Designing a minibinder against a WHG domain-containing protein

The starting design is a helical minibinder of 92 residues, and its target is a WHG domain-containing protein from Cyanophyceae. All structures and binding outcomes here come from computation, not measurement.

Target sequence: MMQFQLQPDDPQSASVIEESQNFFKVVLDSQDLTKTKLIDIMRMANAAIVGFITLEQSGLLTLSRSTDESFEVMLDALFVGIEYIRTN

Starting binder sequence: DEEDEEARELGRRLLEILFKVLRFGARFAIEESDKFEDEEELRESVNEAALDFFNELLDENGISEEEVESITSRDDILSGFFSAFEVIEALQ

In silico complex, binder last:
């Protein structure tokens, strides 16, 4: 049985995708964002976080640099970017 | 104003914590997958571990339960973690 093939036109897949996006929205509402900025930030954060975790779990982060430290740098950059988008 | 900035700062701190918890939970799910025969038992174990880590990080950052509830609910946080883990797993 195929359990995790997400299909955007499938109602159950759409619900899972929407709820995962709402995870960020609930907390990002504290950032005083316009609707357009909220959408752009959610897409940026989701891409960065999911991408990092996926690469890490696939064993593809092989360069000689602590992945813990790289994750922290990515978070720092994300929050600088969020504030930039909020004010511009 | 000052109250708006305090809310934004709390939100930023919570979001940073939530990202760390998401990374932890995804790692936990992979490392612990062999210990459970039932997918539901693994899911419950991951959620429990993620919540425990979340609470540990709240303590380390001096964030009270009341402050968390002013932004979101624990049920919304847990539901969000679970859905995010499903998306990540589908991308593997």
């Amino acid at each position: 049985m195929m359990q995790f093939q997400l299909q955007p036109d499938d109602p159950q897949s759409a619900s899972v995708i929407e709820e995962s996006q709402n995870f960020f929205k609930v907390v990002l509402d504290s950032q005083d964002l316009t609707k357009t900025k909220l959408i752009d930030i959610m897409r940026m954060a989701n891409a960065a976080i999911v991408g990092f975790i996926t690469l890490e779990q696939s064993g593809l982060l092989t360069l000689s640099r602590s992945t813990d430290e790289s994750f922290e740098v990515m978070l720092d950059a994300l929050f600088v970017g969020i504030e930039y988008i909020r004010t511009n | 104003d000052e109250e708006d900035e305090e809310a934004r700062e709390l939100g930023r701190r919570l979001l940073e914590i939530l990202f760390k918890v998401l990374r932890f939970g995804a790692r936990f799910a992979i490392e612990e997958s062999d210990k459970f025969e039932d997918e539901e038992e693994l899911r419950e174990s991951v959620n429990e571990a993620a919540l425990d880590f979340f609470n540990e990080l709240l303590d380390e950052n001096g964030i009270s339960e009341e402050e968390v509830e002013s932004i979101t609910s624990r049920d919304d946080i847990l539901s969000g973690f679970f859905s995010a883990f499903e998306v990540i797993e589908a991308l593997q």

Below, target residues are always marked as the target's; all others belong to the binder. Helix 1 supplies most of the interface. L15, L18, F19 and L22 lie on a nonpolar surface that includes target F23, F24, V27, I49, I53, L75 and F79. K20 forms a salt bridge with target E72, while R23 and R27 pair with target E56 and D68. I71 and T72 rest near target S30 and V26. From helix 4, S83 meets target E19 and S20, and I88 meets target V50 and I53.

Each variant is made from, and compared with, the best design so far, called the parent.

1. Problem: How does I88R/Q92S affect binding? Solution: It is predicted to weaken binding. I88 lies against target V50 and I53, whereas arginine leaves that patch and only grazes target Q3. Position 92 gives up its faint contacts, and R23 loses a hydrogen bond to target T67. Uncovering the nonpolar patch is a likely cost. The starting design remains the parent.

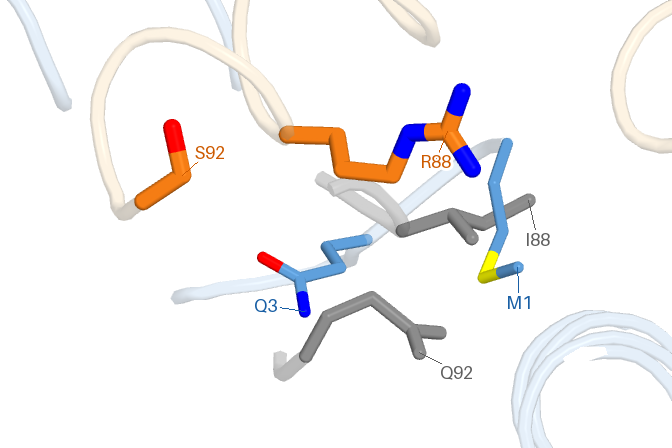
I88R/Q92S near target M1 and Q3, with the old binder laid onto the new pose, old side chains in gray, new ones in orange and target residues in blue. The close-ups each come from a single predicted structure, whose polar contacts are dashed; the description keeps to bonds found in a majority of the models.

2. Problem: What follows from I30K/D75E/D76N? Solution: The variant is predicted to destabilize the complex and is dropped. I30 touches target Q57; lysine instead reaches target F52, I53 and F71 and pairs with target E56 and D68. N76 gains a hydrogen bond to target E19, and position 75 stays out of contact. The binder also sits differently, so these attractive contacts are not simple additions to the old interface.

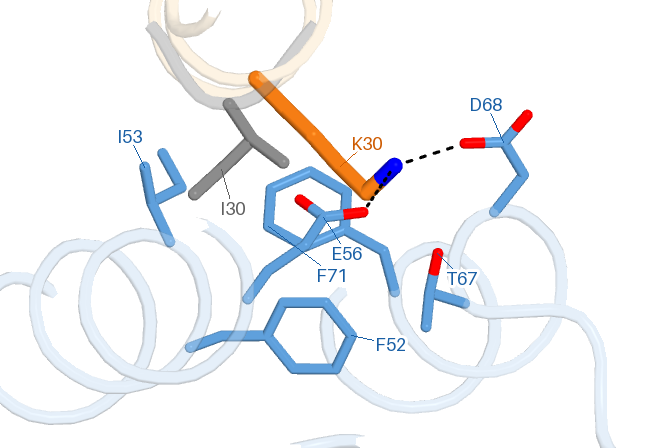
I30K near target F52, I53, E56, D68 and F71, with the old binder laid onto the new pose.

3. Problem: How does R23L/S83Y compare with the parent? Solution: Binding is predicted to weaken, so the parent stays. Leucine preserves the nonpolar contact with target I53 and F71 but cannot reproduce arginine's salt bridges to target E56 and D68 or its hydrogen bond to target T67. Y83 touches target S20 but no longer target E19. The missing charge plausibly matters, though either mutation could contribute.

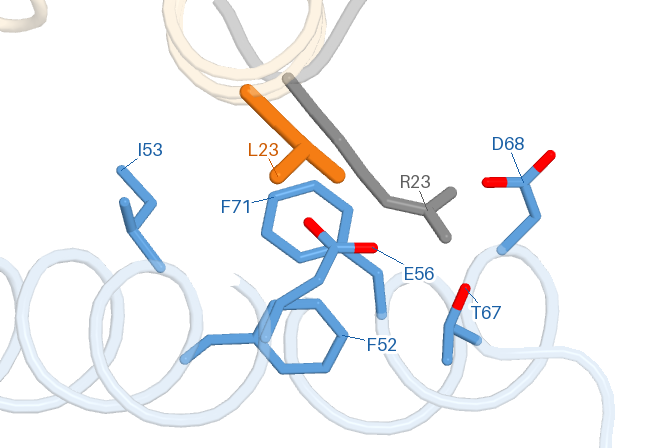
R23L beside target I53, E56, D68 and F71.

4. Problem: What does F19H/E39Q do? Solution: It is predicted to weaken binding and is set aside. F19 nestles among target F24, I49, L75 and F79, and histidine loses the last of these. Position 39, in helix 2, loses only a glancing contact with target Q3. A smaller, more polar ring probably suits this hydrophobic pocket less well.

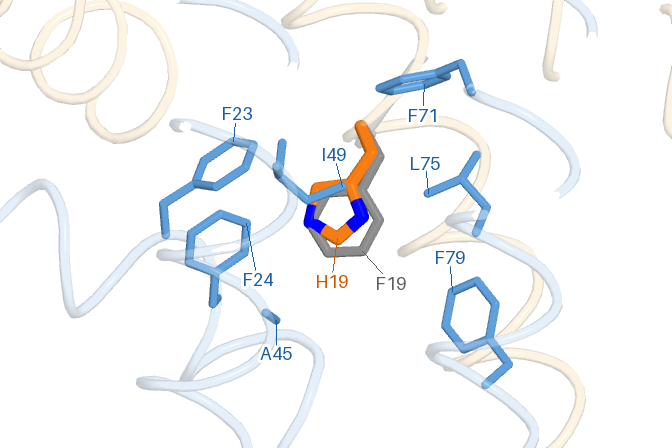
F19H among target F24, I49, L75 and F79.

5. Problem: How does the complex respond to E16Q/R23S? Solution: The pair is predicted to destabilize it greatly and is discarded. In the parent, E16 touches target F79, and R23 spans target I53 and F71 to reach target E56 and D68. The variant cannot be placed reliably, so its contacts are unknown. Serine has neither arginine's reach nor its charge, which may explain the result.

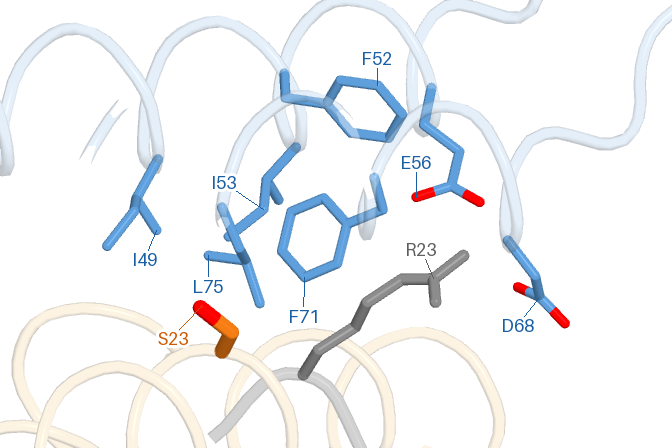
R23S with target I53, E56, D68 and F71.

6. Problem: What is the effect of K20T/I88F? Solution: Weaker binding is predicted, and the parent stands. Threonine loses the salt bridge to target E72 and only skims target L75, where lysine lies snugly. F88 covers target V50 and I53 just as isoleucine does. The visible loss is at position 20, although the bulkier ring could carry its own cost.

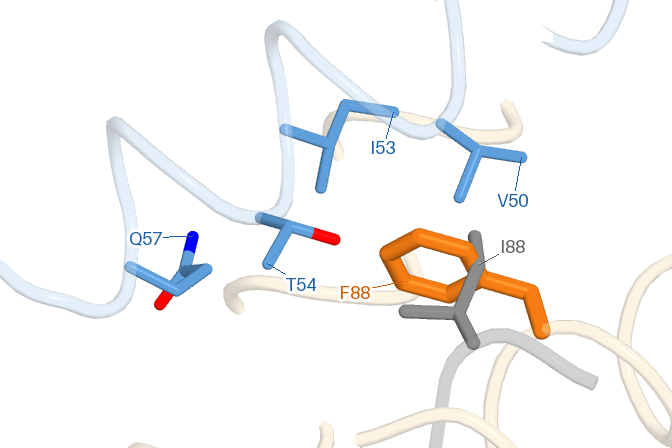
I88F beside target V50, I53, T54 and Q57.

7. Problem: How does A7R/K20R fare? Solution: It is predicted to strengthen binding. R20 keeps lysine's contacts with target E72 and L75, and R7, like alanine, only brushes target S30. The mutated sites therefore explain little. Elsewhere, R12 gains a salt bridge to target E83, L15 reaches target F24 and I71 reaches target V27, while R23 loses its hydrogen bond to target T67. This variant becomes the parent.

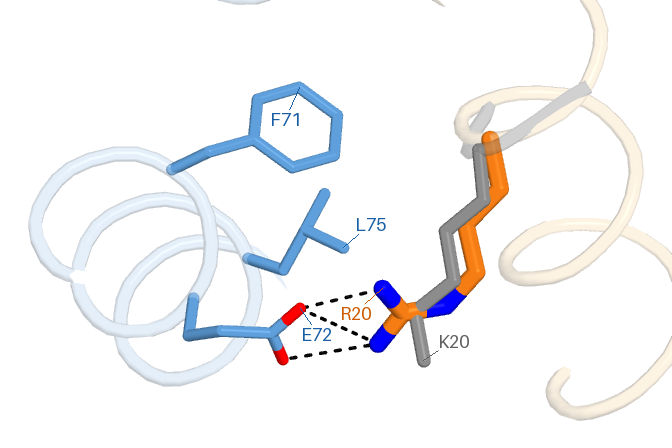
K20R beside target F71, E72 and L75.

8. Problem: What happens with R23Q/I88E? Solution: It is predicted to weaken binding severely and is rejected. No dependable arrangement of the complex emerges. Glutamine cannot form the salt bridges from R23 to target E56 and D68, and glutamate puts a charge where I88 meets the nonpolar target I53. Both changes could undermine the fit.

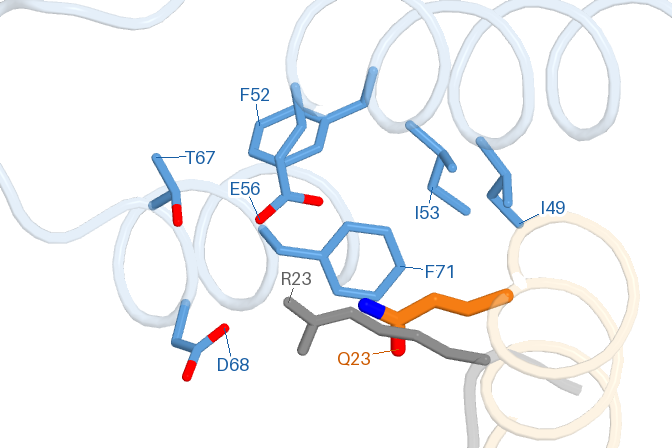
R23Q with target I53, E56, D68 and F71.

9. Problem: How does R8E/L91M change the complex? Solution: It is predicted to destabilize the complex, so neither mutation is kept. E8 retains the backbone hydrogen bond to target Q31 and turns a repulsion with target R86 into a salt bridge, but now sits near the acidic target D32. M91 meets target V50 more fully than leucine does. The new repulsion may offset these gains, but the contacts give no clear explanation.

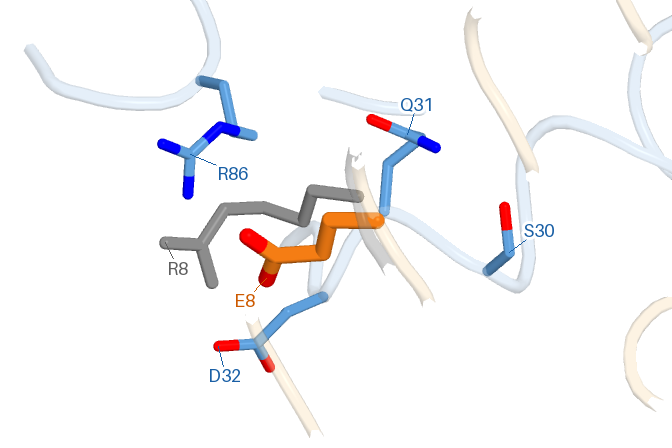
R8E near target Q31, D32 and R86.

10. Problem: What comes of D4E/E16A? Solution: Predicted binding is about the same, and the parent is retained. A16 still touches target F79 and removes a negative charge near target E72. E4, at a position previously out of contact, brings one close to target D32. The effects may cancel, or both may be small.

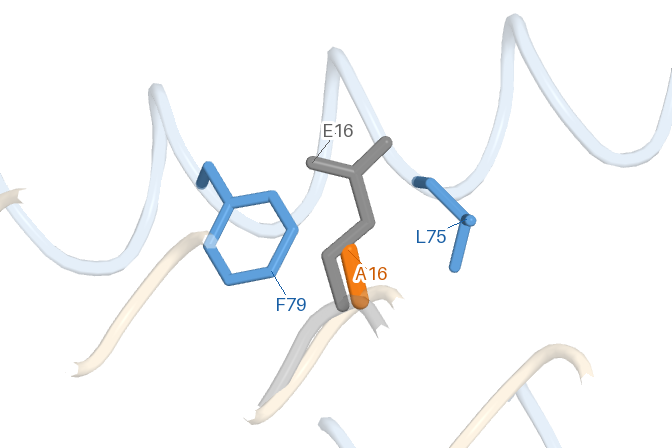
E16A beside target L75 and F79.

11. Problem: How does R7Q/E16K/I30K affect binding? Solution: It is predicted to leave binding essentially unchanged and is not adopted. Position 7 still grazes target S30. K16 keeps contact with target F79 without repelling target E72, and K30 turns a light touch on target Q57 into closer contact and a hydrogen bond to its backbone. L15, however, loses target F24. Position 16 appears tolerant of different charges.

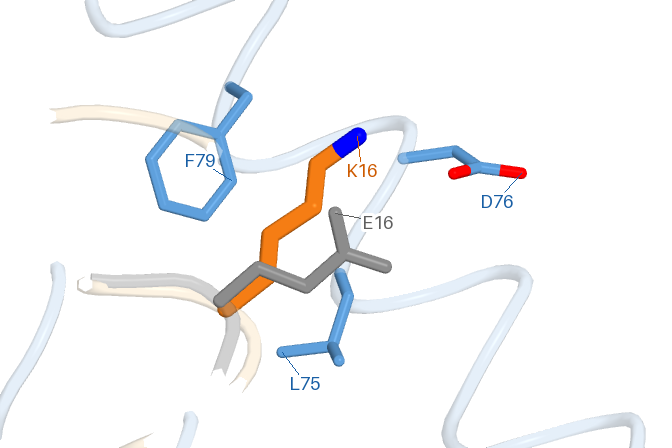
E16K near target L75, D76 and F79.

12. Problem: What does F19W/Q92K do to the complex? Solution: Its predicted stability hardly changes, and the parent stays. Tryptophan keeps phenylalanine's hydrophobic neighbors and adds target A45, while position 92 remains peripheral. A26 gains a backbone hydrogen bond to target Q57, but R12 loses its links to target Q31 and E83. The pocket seems to accept a larger ring without an evident benefit.

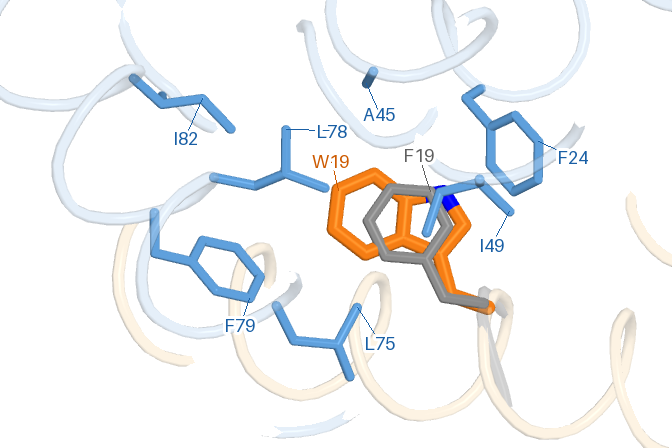
F19W among target F24, A45, I49, L75, L78 and F79.

13. Problem: How does T72L/S83A compare with the parent? Solution: Binding is predicted to be similar, so the pair is not carried forward. In the loop, T72 touches only target V26, whereas leucine also reaches target F23 and V27. A83 stays against target E19 and S20 but lacks serine's hydrogen bond to target E19. A nonpolar gain may balance a polar loss.

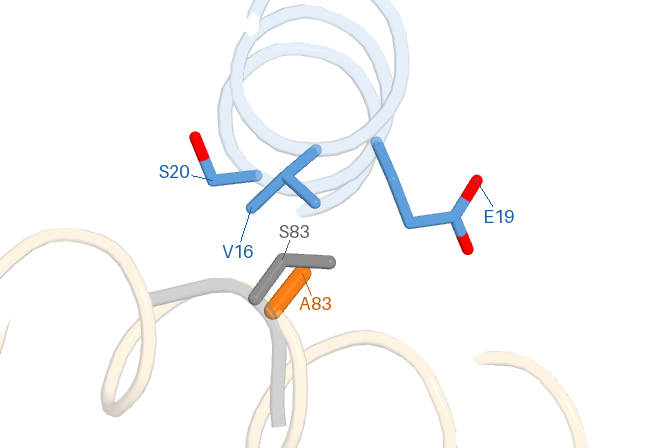
S83A beside target V16, E19 and S20.

14. Problem: What follows from G11K/L18E? Solution: The variant is predicted to weaken binding and is dropped. Where glycine makes little contact, K11 lies along target V27 and S30 and hydrogen bonds to the latter. E18, however, largely gives up leucine's contact with target F23, and R8 and R12 lose their hydrogen bonds to target Q31. A carboxylate facing nonpolar surface is a plausible cost, as is disturbance from the added lysine.

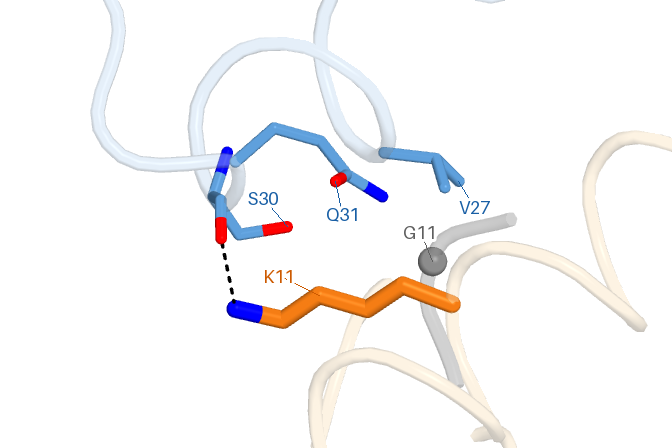
G11K beside target V27, S30 and Q31.

15. Problem: What is the effect of D76N/I88L/A90S? Solution: These helix 4 mutations are predicted to stabilize the complex and enter the parent. Position 76 adds target F23 to its contact with target V26, position 88 shifts from target I53 to target V50, and position 90 adds target F4 alongside target L6. S83 also gains a hydrogen bond to the backbone of target S20. The helix may sit better, but no single mutation can be credited.

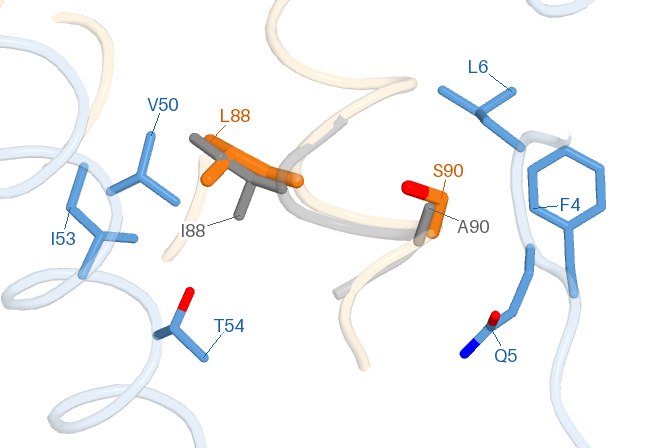
A90S and I88L near target F4, L6, V50 and I53.

16. Problem: How does R8F/R23E/F81L fare? Solution: A large weakening of binding is predicted, and the parent stands. F8 still touches target Q31 and R86 but loses the backbone hydrogen bond to the former, and L81 stays on target F23. E23 keeps contact with target I53 and F71, yet now faces target E56 and D68 with their own charge. Replacing salt bridges with repulsion is the likeliest cause.

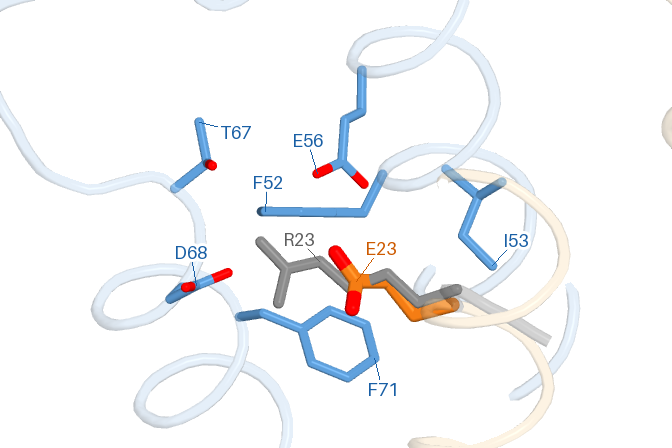
R23E beside target I53, E56, D68 and F71.

17. Problem: What happens with R12I/T72L? Solution: It is predicted to strengthen binding and becomes the parent. I12 trades arginine's hydrogen bond with target Q31 for close packing there and stays on target F79. L72 extends threonine's contact with target V27 to target F23 and V26. Broader nonpolar coverage probably helps, although T72L gives no net gain when paired with S83A, and neither mutation is tested alone.

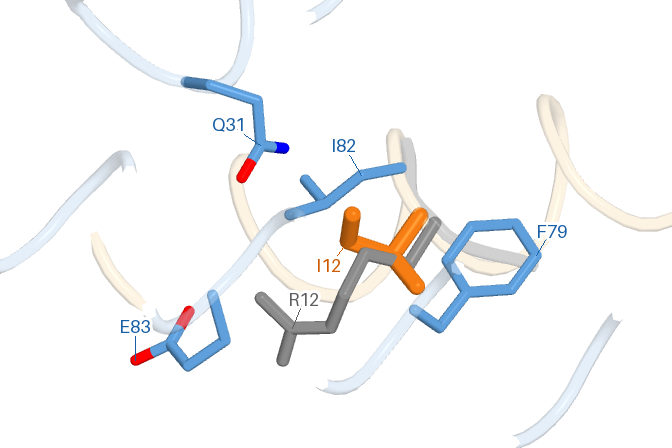
R12I near target Q31, F79, I82 and E83.

18. Problem: How does the complex respond to L22M/I30K/F82Q? Solution: The variant is predicted to destabilize it and is not kept. Position 22 adds target I49 to its contact with target F24, K30 adds a hydrogen bond to the backbone of target Q57, and position 82 stays off the interface. R7 loses target S30, and E86 loses target V16. These mixed changes do not clearly explain the outcome; F82 might matter to the binder's own fold.

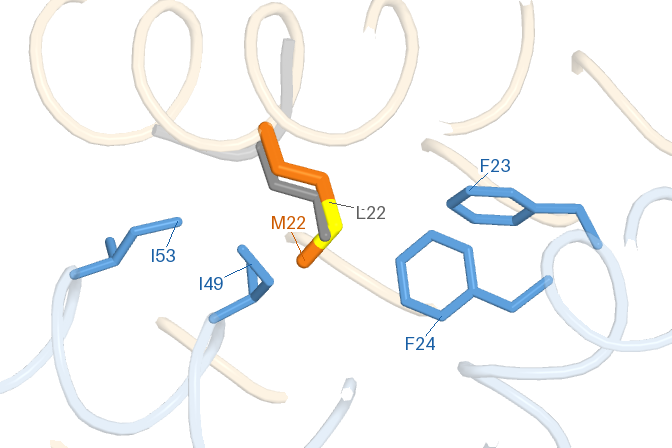
L22M among target F23, F24, I49 and I53.

The best design overall is variant 17, which carries A7R/R12I/K20R/T72L/D76N/I88L/A90S. It is predicted to bind far more strongly than the starting design, and its interface is modelled with confidence.

Final binder sequence: DEEDEERRELGIRLLEILFRVLRFGARFAIEESDKFEDEEELRESVNEAALDFFNELLDENGISEEEVESILSRDNILSGFFSAFEVLESLQ

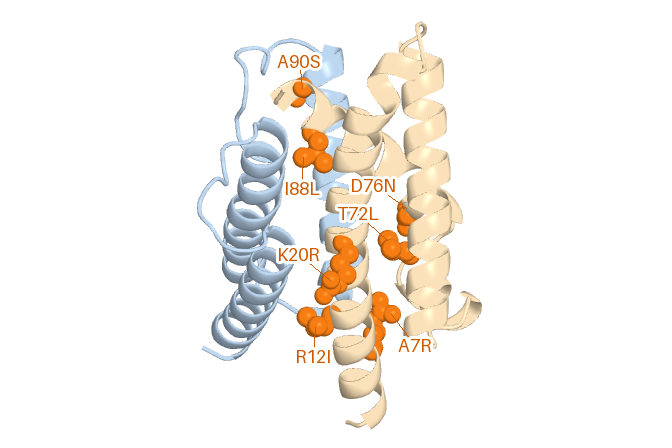
The whole final complex, with the target in pale blue, the binder in pale orange and side chains that differ from the start as orange spheres.

Against this target, the predictions favor a helix that combines a hydrophobic face with long, positively charged side chains. I12, L15, L18, F19 and L22 cover the surface around target F23, F24, V27 and F79, with a large aromatic residue suiting position 19. R20 pairs with target E72, and R23 and R27 pair with target E56 and D68. Arginine at position 23 has the most consistent support: every variant replacing it is predicted to weaken binding, usually greatly, although each also carries other mutations.

Around that helix, the predictions favor leucine at position 72 against target F23, V26 and V27, an aliphatic residue at position 88 near target V50, and perhaps a small hydrogen bond donor at position 83. Position 16 appears permissive. They disfavor variants that put charge at positions 18 or 88, place a polar ring at position 19, or remove the positive charge at positions 20 or 23.